Designing a minibinder against a bacterial SnoaL-like polyketide cyclase

The site on this cyclase poses a problem of mixed chemistry. Aromatic and aliphatic side chains lie among acids, lysines and exposed backbone, so a binder must cover nonpolar surface without burying polar groups unpaired. Here a helical minibinder of 83 residues is edited to fit it.

Target sequence: MDKNREALTAFYKKALTVNTETTPTAVLTEVLADDFVSYGSVDSKGKPALIGLVEFFWKLIPDLKWEPQDIANDGDKYVVRCMASGTPNGDFMGIPTDGTKTFNIMSIDFHTVIDGKLTSVHHLEDWGTAMKQLEV

Starting binder: SSESSEMLKTLRVLARALIQLVQYVDENGDSDDEDVYFLISALFSQFQRLVRRYIEENGGGGSPEIQEMMRKMREKMQEFFSI

Structure prediction before any mutation:
């Protein structure tokens, strides 16, 4: 597996998935370029902000799991389709949760990955469906 | 009532302040401090609780202004907490 796919796999399976072997800070510091930017529909986050958000998610969602299903690329552009799941316990996007309800949603990310470092991502997560799953 | 009018003014101020706080964090948010996310999450929860109380005290589903305020806030929070 090449360096770029190794970095993408670590991003999801080690940083966006809660585990006991490492931390979001350690993994994201390694696999994100220093000038990394994560783009949503309207706003963006740099590398430190993404690290802080993922550290927060690990505490809110102690079983958070982000599993790549398909990875395809053309040059340095990578598309990753994932399934993400978790059982939050706390305030999740304004929904009070108590650790009894689980979400399971799809995400699709469009990355630029160069020389083993993620330099940008344009992401979509189906948080709308997650909120419906958690309110039931 | 006078109490209801004052609560609606308070909700407007809190909504603007929370949106401005999130915008400030986004514009200056090269910080890996997870406590920012805990704080904003807690503030949004408190805001929603106050809106719910306002609606309960004033009957029905609230005014069109309250509904639009909640829609904007939810959209902003979803964007802010997206990876």
């Amino acid at each position: 597996m090449d360096k770029n796919r190794e970095a993408l796999t670590a991003f999801y399976k080690k940083a966006l998935t809660v585990n006991t072997e490492t931390t979001p800070t350690a993994v994201l510091t390694e696999v994100l370029a220093d000038d990394f930017v994560s783009y949503g529909s309207v706003d963006s986050k740099g590398k430190p902000a993404l690290i802080g958000l993922v550290e927060f998610f690990w505490k809110l969602i102690p079983d958070l799991k982000w599993e790549p299903q398909d990875i395809a690329n053309d040059g340095d552009k990578y598309v990753v389709r994932c399934m993400a799941s978790g059982t939050p316990n706390g305030d999740f996007m304004g929904i009070p949760t108590d650790g009894t309800k689980t979400f399971n949603i799809m995400s699709i990310d469009f990355h630029t990955v160069i020389d083993g470092k993620l330099t940008s991502v344009h992401h979509l997560e189906d948080w709308g469906t997650a909120m419906k799953q958690l309110e039931v | 009532s006078s109490e209801s009018s004052e609560m609606l003014k308070t909700l407007r101020v809190l909504a603007r302040a929370l949106i401005q706080l999130v915008q400030y964090v986004d514009e200056n948010g090269d910080s890996d401090d997870e406590d920012v996310y805990f704080l904003i999450s807690a503030l949004f929860s408190q805001f929603q609780r106050l809106v719910r109380r306002y609606i309960e005290e004033n009957g029905g589903g609230g005014s069109p202004e309250i509904q639009e305020m909640m829609r904007k806030m939810r959209e902003k929070m979803q964007e802010f907490f997206s990876i």

All structures and changes in binding are computed, and none is confirmed by measurement. Each candidate is made from the best design so far, called the parent, and compared with it. Edits always belong to the binder, and target residues are identified as such.

1. The first candidate combines E34V, S45T, E79D and I83T. In the parent, E34 forms a salt bridge with target K59, S45 hydrogen-bonds to target D91, and E79 bonds to the backbone of target V42 and D43. The terminal I83 sits among target L16, L50, L53, F57 and W66. Carrying these edits, the binder is predicted to attach far less firmly. No reliable pose emerges. A hydroxyl in that nonpolar pocket is a plausible liability, though the edits cannot be separated.

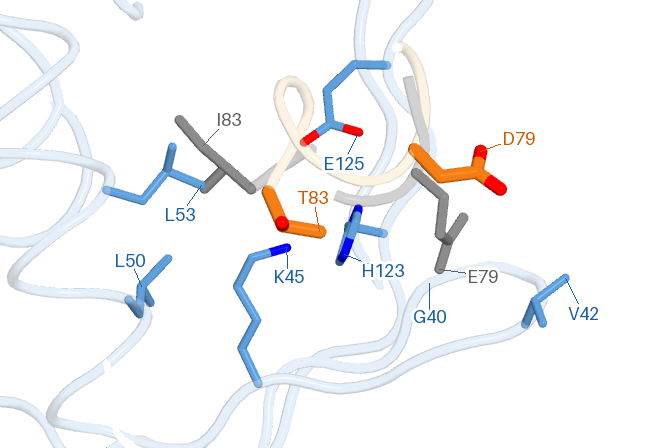
I83T and E79D, overlaid on the parent's pose near target V42, L50 and L53, with old side chains gray, new ones orange and target residues blue. Dashes in these pictures mark polar contacts in a single prediction; the text goes by what most predictions agree on, which may be fewer bonds.

2. Next come S31M, Y37S and E79F. S31 grazes target P48 and A49, Y37 in helix 2 covers target G52, L53 and F56, and E79 engages the target's V42 loop. Versus the parent, predicted binding is far worse, and the complex is left uncertain. Serine probably covers too little surface, while phenylalanine offers the loop no side-chain hydrogen bonds.

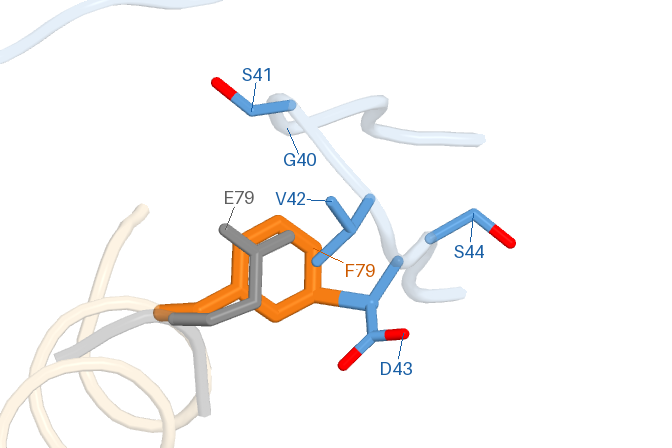
E79F beside target G40 through S44.

3. This candidate carries D32R, E34Q and F80H. D32 rests against target P48 and I51, E34 pairs with target K59, and F80 bonds through its backbone to target K45. Introducing the edits is expected to lower binding sharply. Without a dependable pose the cause is unclear, although the shift toward positive charge may suit the nearby target lysines poorly.

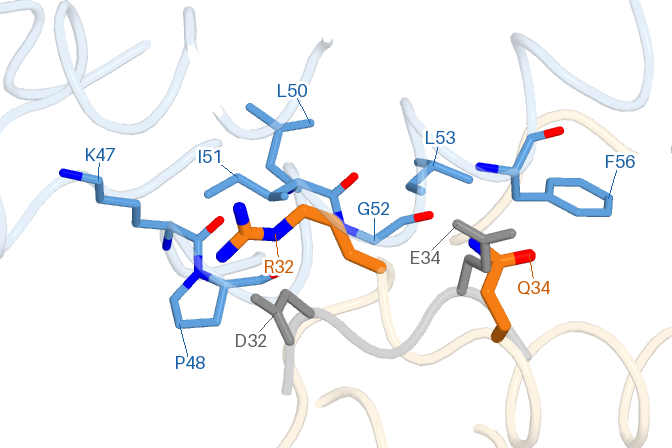
E34Q and D32R, overlaid on the parent's pose near target P48, I51 and F56.

4. The edits are D32E, S41K, E79Y and S82E. D32 touches target P48, S41 lies against target F56, E79 holds the target's V42 loop, and S82 hydrogen-bonds to target W127. Following these edits, the target is predicted to be bound far worse than by the parent. The model cannot place the binder with confidence. Lysine may crowd position 41, and glutamate at 82 could repel target E125.

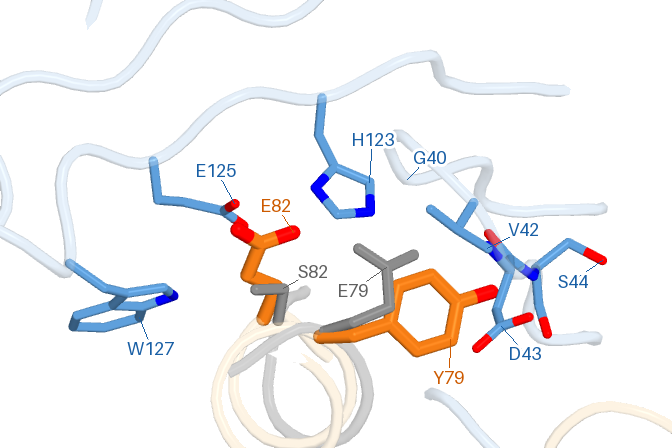
E79Y and S82E, overlaid on the parent's pose near target D43, E125 and W127.

5. D30F and S45Y replace a loop residue touching target P48 and a serine bonded to target D91. From what the model says, the pair likely diminishes binding. F30 finds no lasting partner, and Y45 leans on target D91 and P96 without the hydrogen bond. The ring probably carries its hydroxyl too far out to replace that of serine.

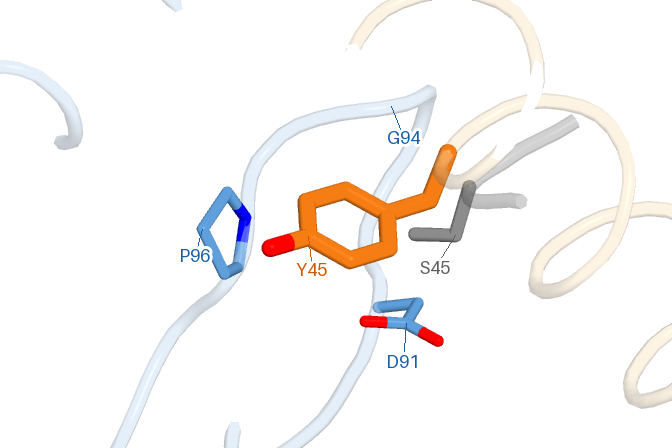
S45Y with target D91, G94 and P96.

6. E34Q, Y37F and F81L alter, respectively, the salt bridge to target K59, a ring whose hydroxyl bonds to the backbone of target A49, and a ring against target F56 and M93. Carrying them, the binder is expected to attach about as firmly, so the parent stays. Q34 loses both the bridge and the repulsion from target E55, which may offset each other. F37 keeps the nonpolar contacts, while L81 retains only target M93.

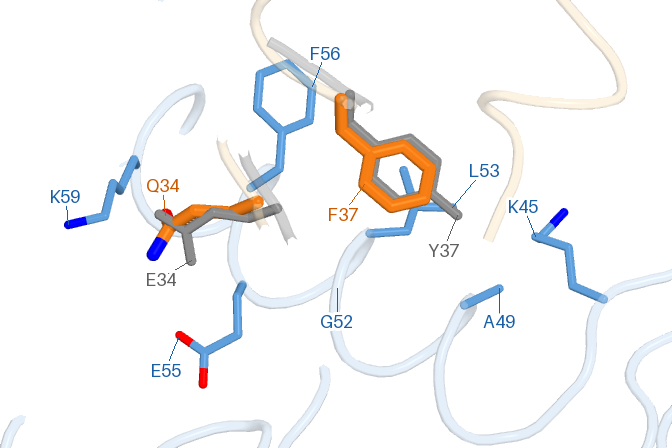
E34Q and Y37F near target L53, E55, F56 and K59.

7. E34D and F38V shorten two helix 2 residues that both touch target F56 and K59. Versus the parent, the candidate binds worse in the prediction. D34 keeps the salt bridge but leaves target E55, V38 reaches only target F56, and binder D32 and S41 lose contacts. The combined loss of coverage may matter more than either edit alone.

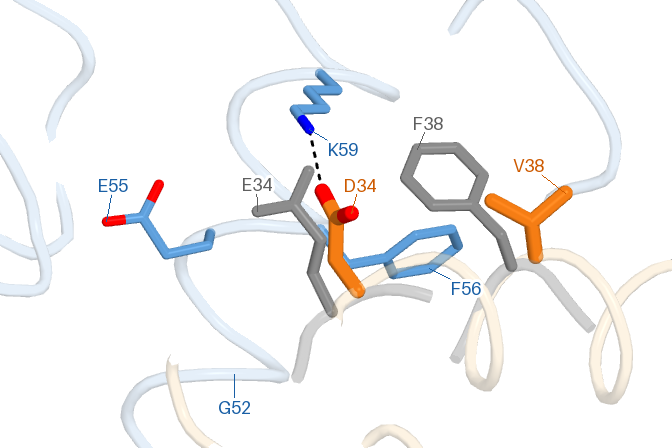
E34D and F38V near target E55, F56 and K59.

8. D32R, Y37S and E79V change residues lying against target P48, the target's L53 and F56 patch, and its V42 loop. Introducing them is predicted to lower binding greatly, and no trustworthy pose results. As in candidate 2, the ring at 37 and the carboxylate at 79 disappear together, so either loss could be responsible.

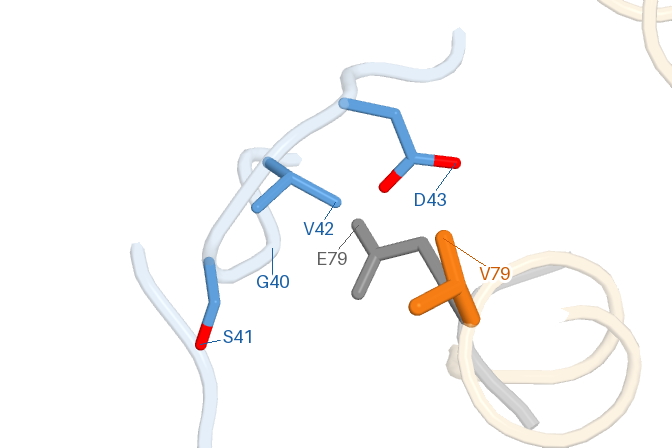
E79V beside target G40 through D43.

9. This candidate combines F38Y, K76E, Q78M and S82M. F38 touches target F56 and K59, K76 pairs with target D43, Q78 meets target M131, and S82 bonds to target W127. Following the edits, the target is modelled as bound worse than by the parent. Y38 keeps its partners, M78 adds target W127, and M82 reaches target H123 and E125. These gains apparently fail to repay the lost salt bridge at 76 and side-chain hydrogen bond at 82.

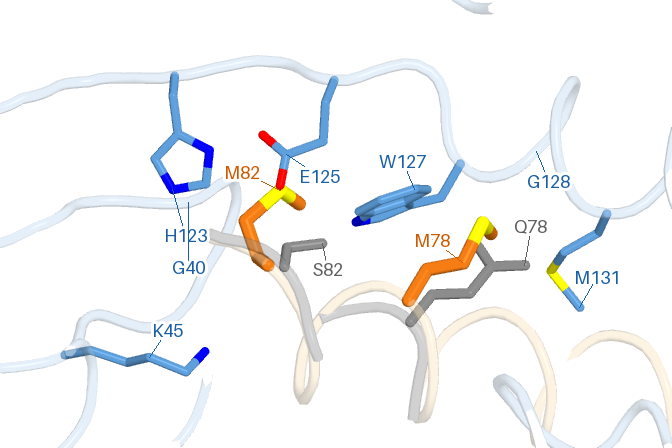
S82M and Q78M near target H123, E125, W127 and M131.

10. D33L and Y37F both lie in helix 2, where D33 grazes target G52 and Y37 bonds to the backbone of target A49. From what the model says, they likely enhance binding greatly, and the candidate becomes the parent. L33 now touches target A49, and F37 covers target A49, G52, L53 and F56. Removing a charge and a hydroxyl probably makes this nonpolar patch easier to bury. Y37F brought no net gain in candidate 6, which points toward L33, although the other edits there cloud the comparison.

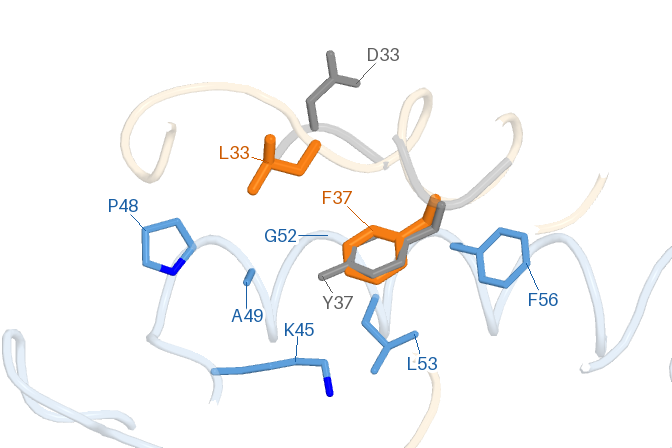
Y37F and D33L near target A49, G52, L53 and F56.

11. F38W and S41M enlarge two residues flanking target F56, of which S41 also bonds to the backbone of target D91. Carrying both, the binder is predicted to attach less firmly. W38 adds target L60, while M41 touches target D91, F92 and M93 but loses the hydrogen bond. More contact need not mean a better fit, and the added bulk may crowd the helix against the target.

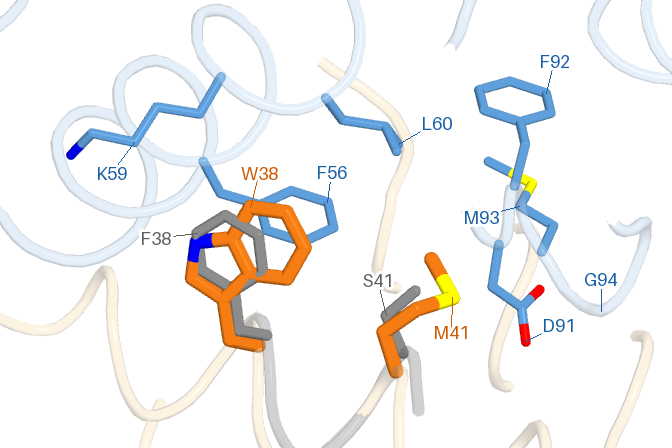
S41M and F38W near target F56, L60, D91 and M93.

12. The edits are G29P, Q48M and E79D. G29 skims target P48, Q48 bonds to the backbone of target G94, and E79 holds the target's V42 loop while lying close to the like charge of target D43. Versus the parent, predicted binding is better, and all three are carried forward. P29 settles against target P48, whereas M48 makes little contact. D79 keeps the bonds to the backbone of target S41, V42 and D43 without the close repulsion, a plausible source of the gain.

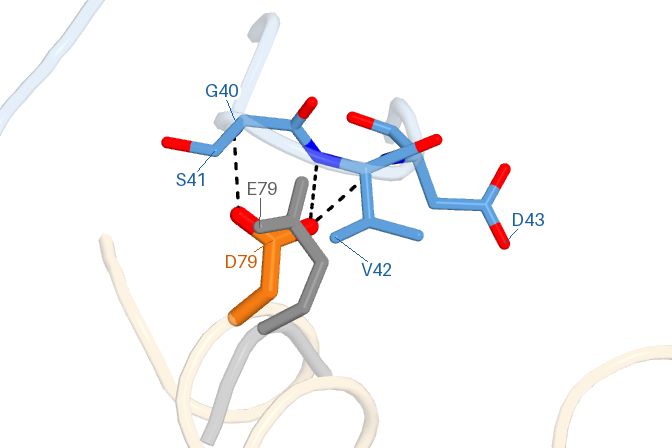
E79D beside target G40, S41, V42 and D43.

13. V22L changes a helix 1 residue with no regular target contact, and D79S replaces the aspartate holding the target's V42 loop. Introducing them is expected to lower binding steeply. L22 still has no partner. S79 bonds to target D43 but gives up the set of bonds to the loop backbone, and binder K76 loses its salt bridge. One hydroxyl evidently cannot do the work of the carboxylate.

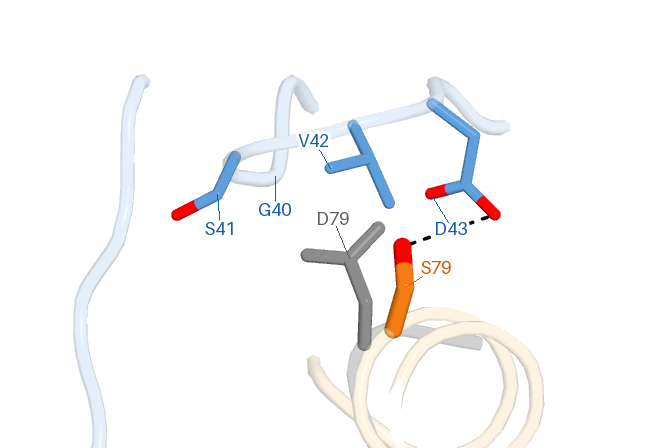
D79S beside target G40 through D43.

14. This candidate carries L39E, S41A, S45T and I83V. L39 has no steady partner, S41 and S45 bond to target D91, and I83 occupies the nonpolar pocket. Following the edits, the target is predicted to be bound better, making this the parent. E39 stays clear of the target, and A41 fits against target F56 and D91. T45 keeps its hydrogen bond and adds target G94 and P96, while V83 reaches target L50 as well. Small adjustments of shape probably explain the gain. With S45T and E79D both now accepted, suspicion for candidate 1 falls on E34V or I83T.

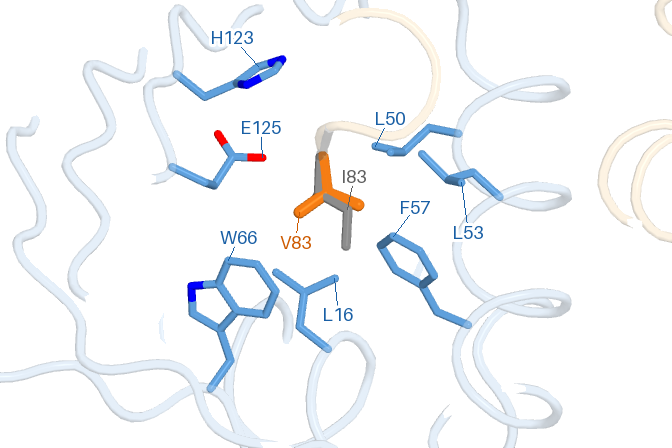
I83V among target L16, L50, L53, F57 and W66.

15. E34F and F37E exchange the chemistry of the acid paired with target K59 and the ring spanning target A49 to F56. From what the model says, the exchange likely diminishes binding severely. F34 only brushes target K59, and E37 retains just target F56. The composition is unchanged, but each side chain now appears to face an unsuitable surface.

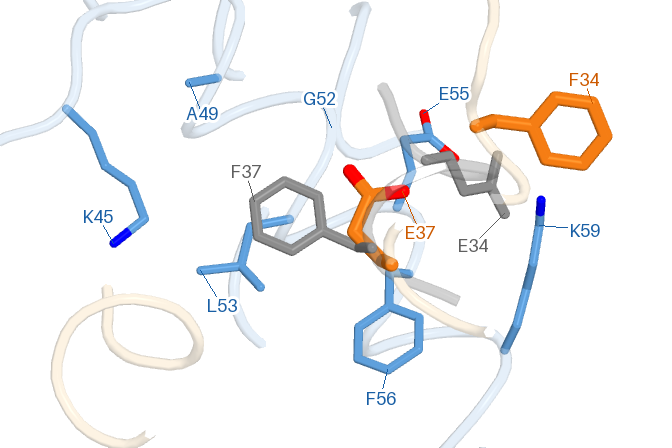
F37E and E34F near target L53, F56 and K59.

16. The edits are L33F, F44Y, F81L and S82T. L33 touches target P48, F44 target M93 and G94, and F81 target F56 and M93, while S82 bonds to target W127. Carrying them, the binder is expected to attach less firmly. F33 adds target A49, Y44 keeps its partners, and T82 adds a bond to target E125, but L81 makes only glancing contact. That loss may contribute, although F81L was tolerated in candidate 6.

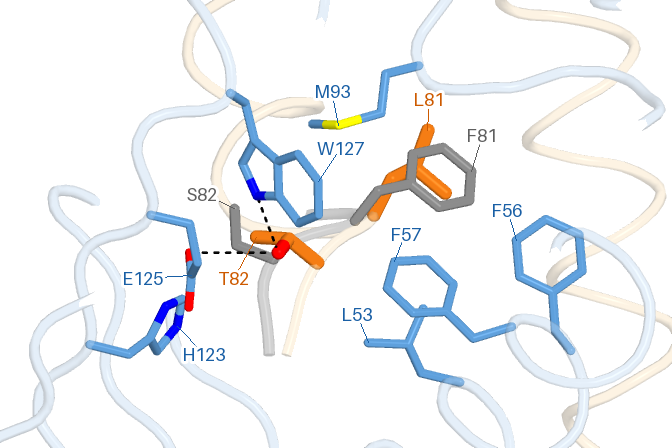
S82T and F81L near target F56, M93, E125 and W127.

17. N28S, E75R and Q78T alter a loop residue without steady contact, one touching target V42, and one against target M93 and W127. Versus the parent, the candidate binds about equally well in the prediction and is not adopted. S28 grazes target P48, R75 keeps target V42, and T78 adds target M131. These positions seem permissive, even toward a charge reversal at 75.

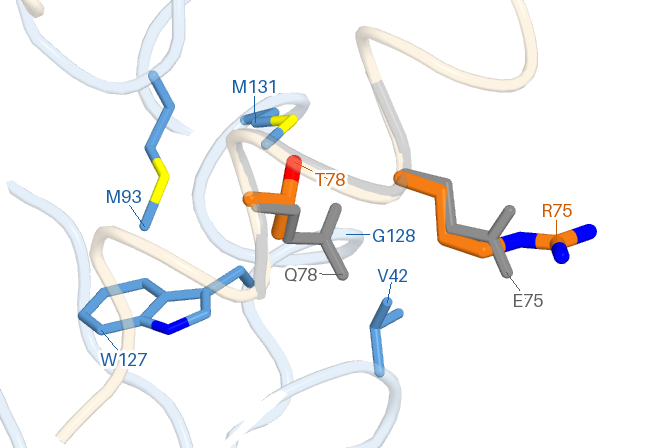
Q78T and E75R near target V42, M93, W127 and M131.

18. L18I and I19N change helix 1 residues without steady target contact, and F38A removes a ring touching target F56 and K59. Introducing them is predicted to leave binding roughly intact, so the parent stays. I18 and N19 remain away from the target, and A38 still touches target F56. The ring thus seems dispensable here, which cautions against blaming F38V alone for candidate 7.

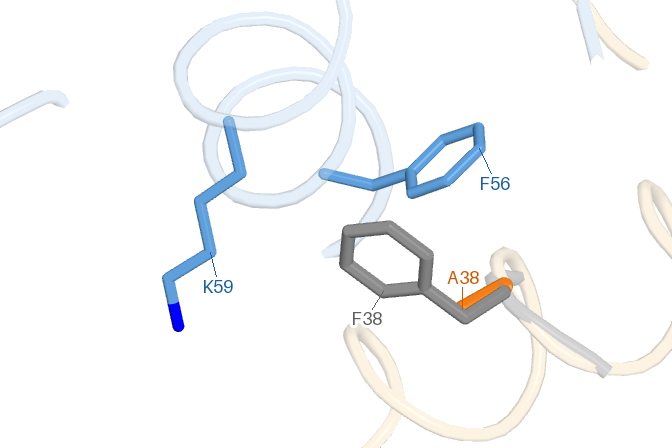
F38A with target F56 and K59.

The best design is candidate 14, which carries G29P, D33L, Y37F, L39E, S41A, S45T, Q48M, E79D and I83V. Its modelled interface is confident, and its predicted binding is far better than that of the starting design.

Final binder: SSESSEMLKTLRVLARALIQLVQYVDENPDSDLEDVFFEIAALFTQFMRLVRRYIEENGGGGSPEIQEMMRKMREKMQDFFSV

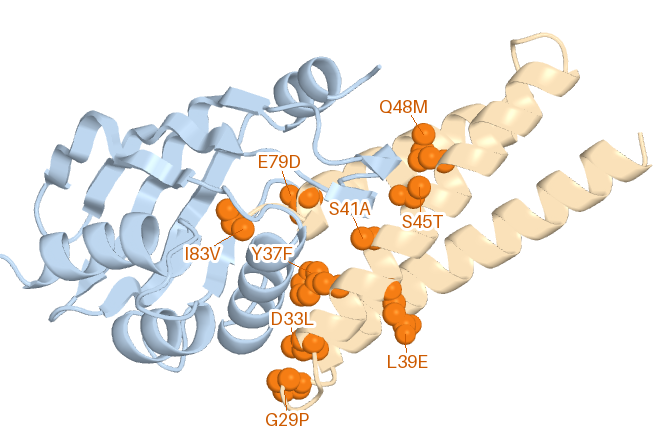
The final complex, with the target pale blue, the binder pale orange and side chains that differ from the start as orange spheres.

The predictions favor a nonpolar face running from binder P29 and L33, against target P48, to an aromatic ring at 37 over target A49, G52, L53 and F56. Further along helix 2, they favor a small residue at 41 and a short hydroxyl side chain at 45 for target D91. Binder F44 and F81 cover target M93, and a small aliphatic residue at 83 fills the pocket lined by target L16, L50, L53, F57 and W66.

Among polar contacts, the predictions favor aspartate at 79 for the backbone of target S41 to D43. The best design also keeps K76 for target D43, S82 for target W127 and E34 for target K59, although glutamine at 34 can be tolerated. Positions 38, 75 and 78 allow some latitude. The changes to avoid are losing the ring at 37 or the carboxylate at 79, adding bulk at 41 or 45, and probably placing a polar side chain at 83. Because every candidate combines edits, these preferences remain inferences.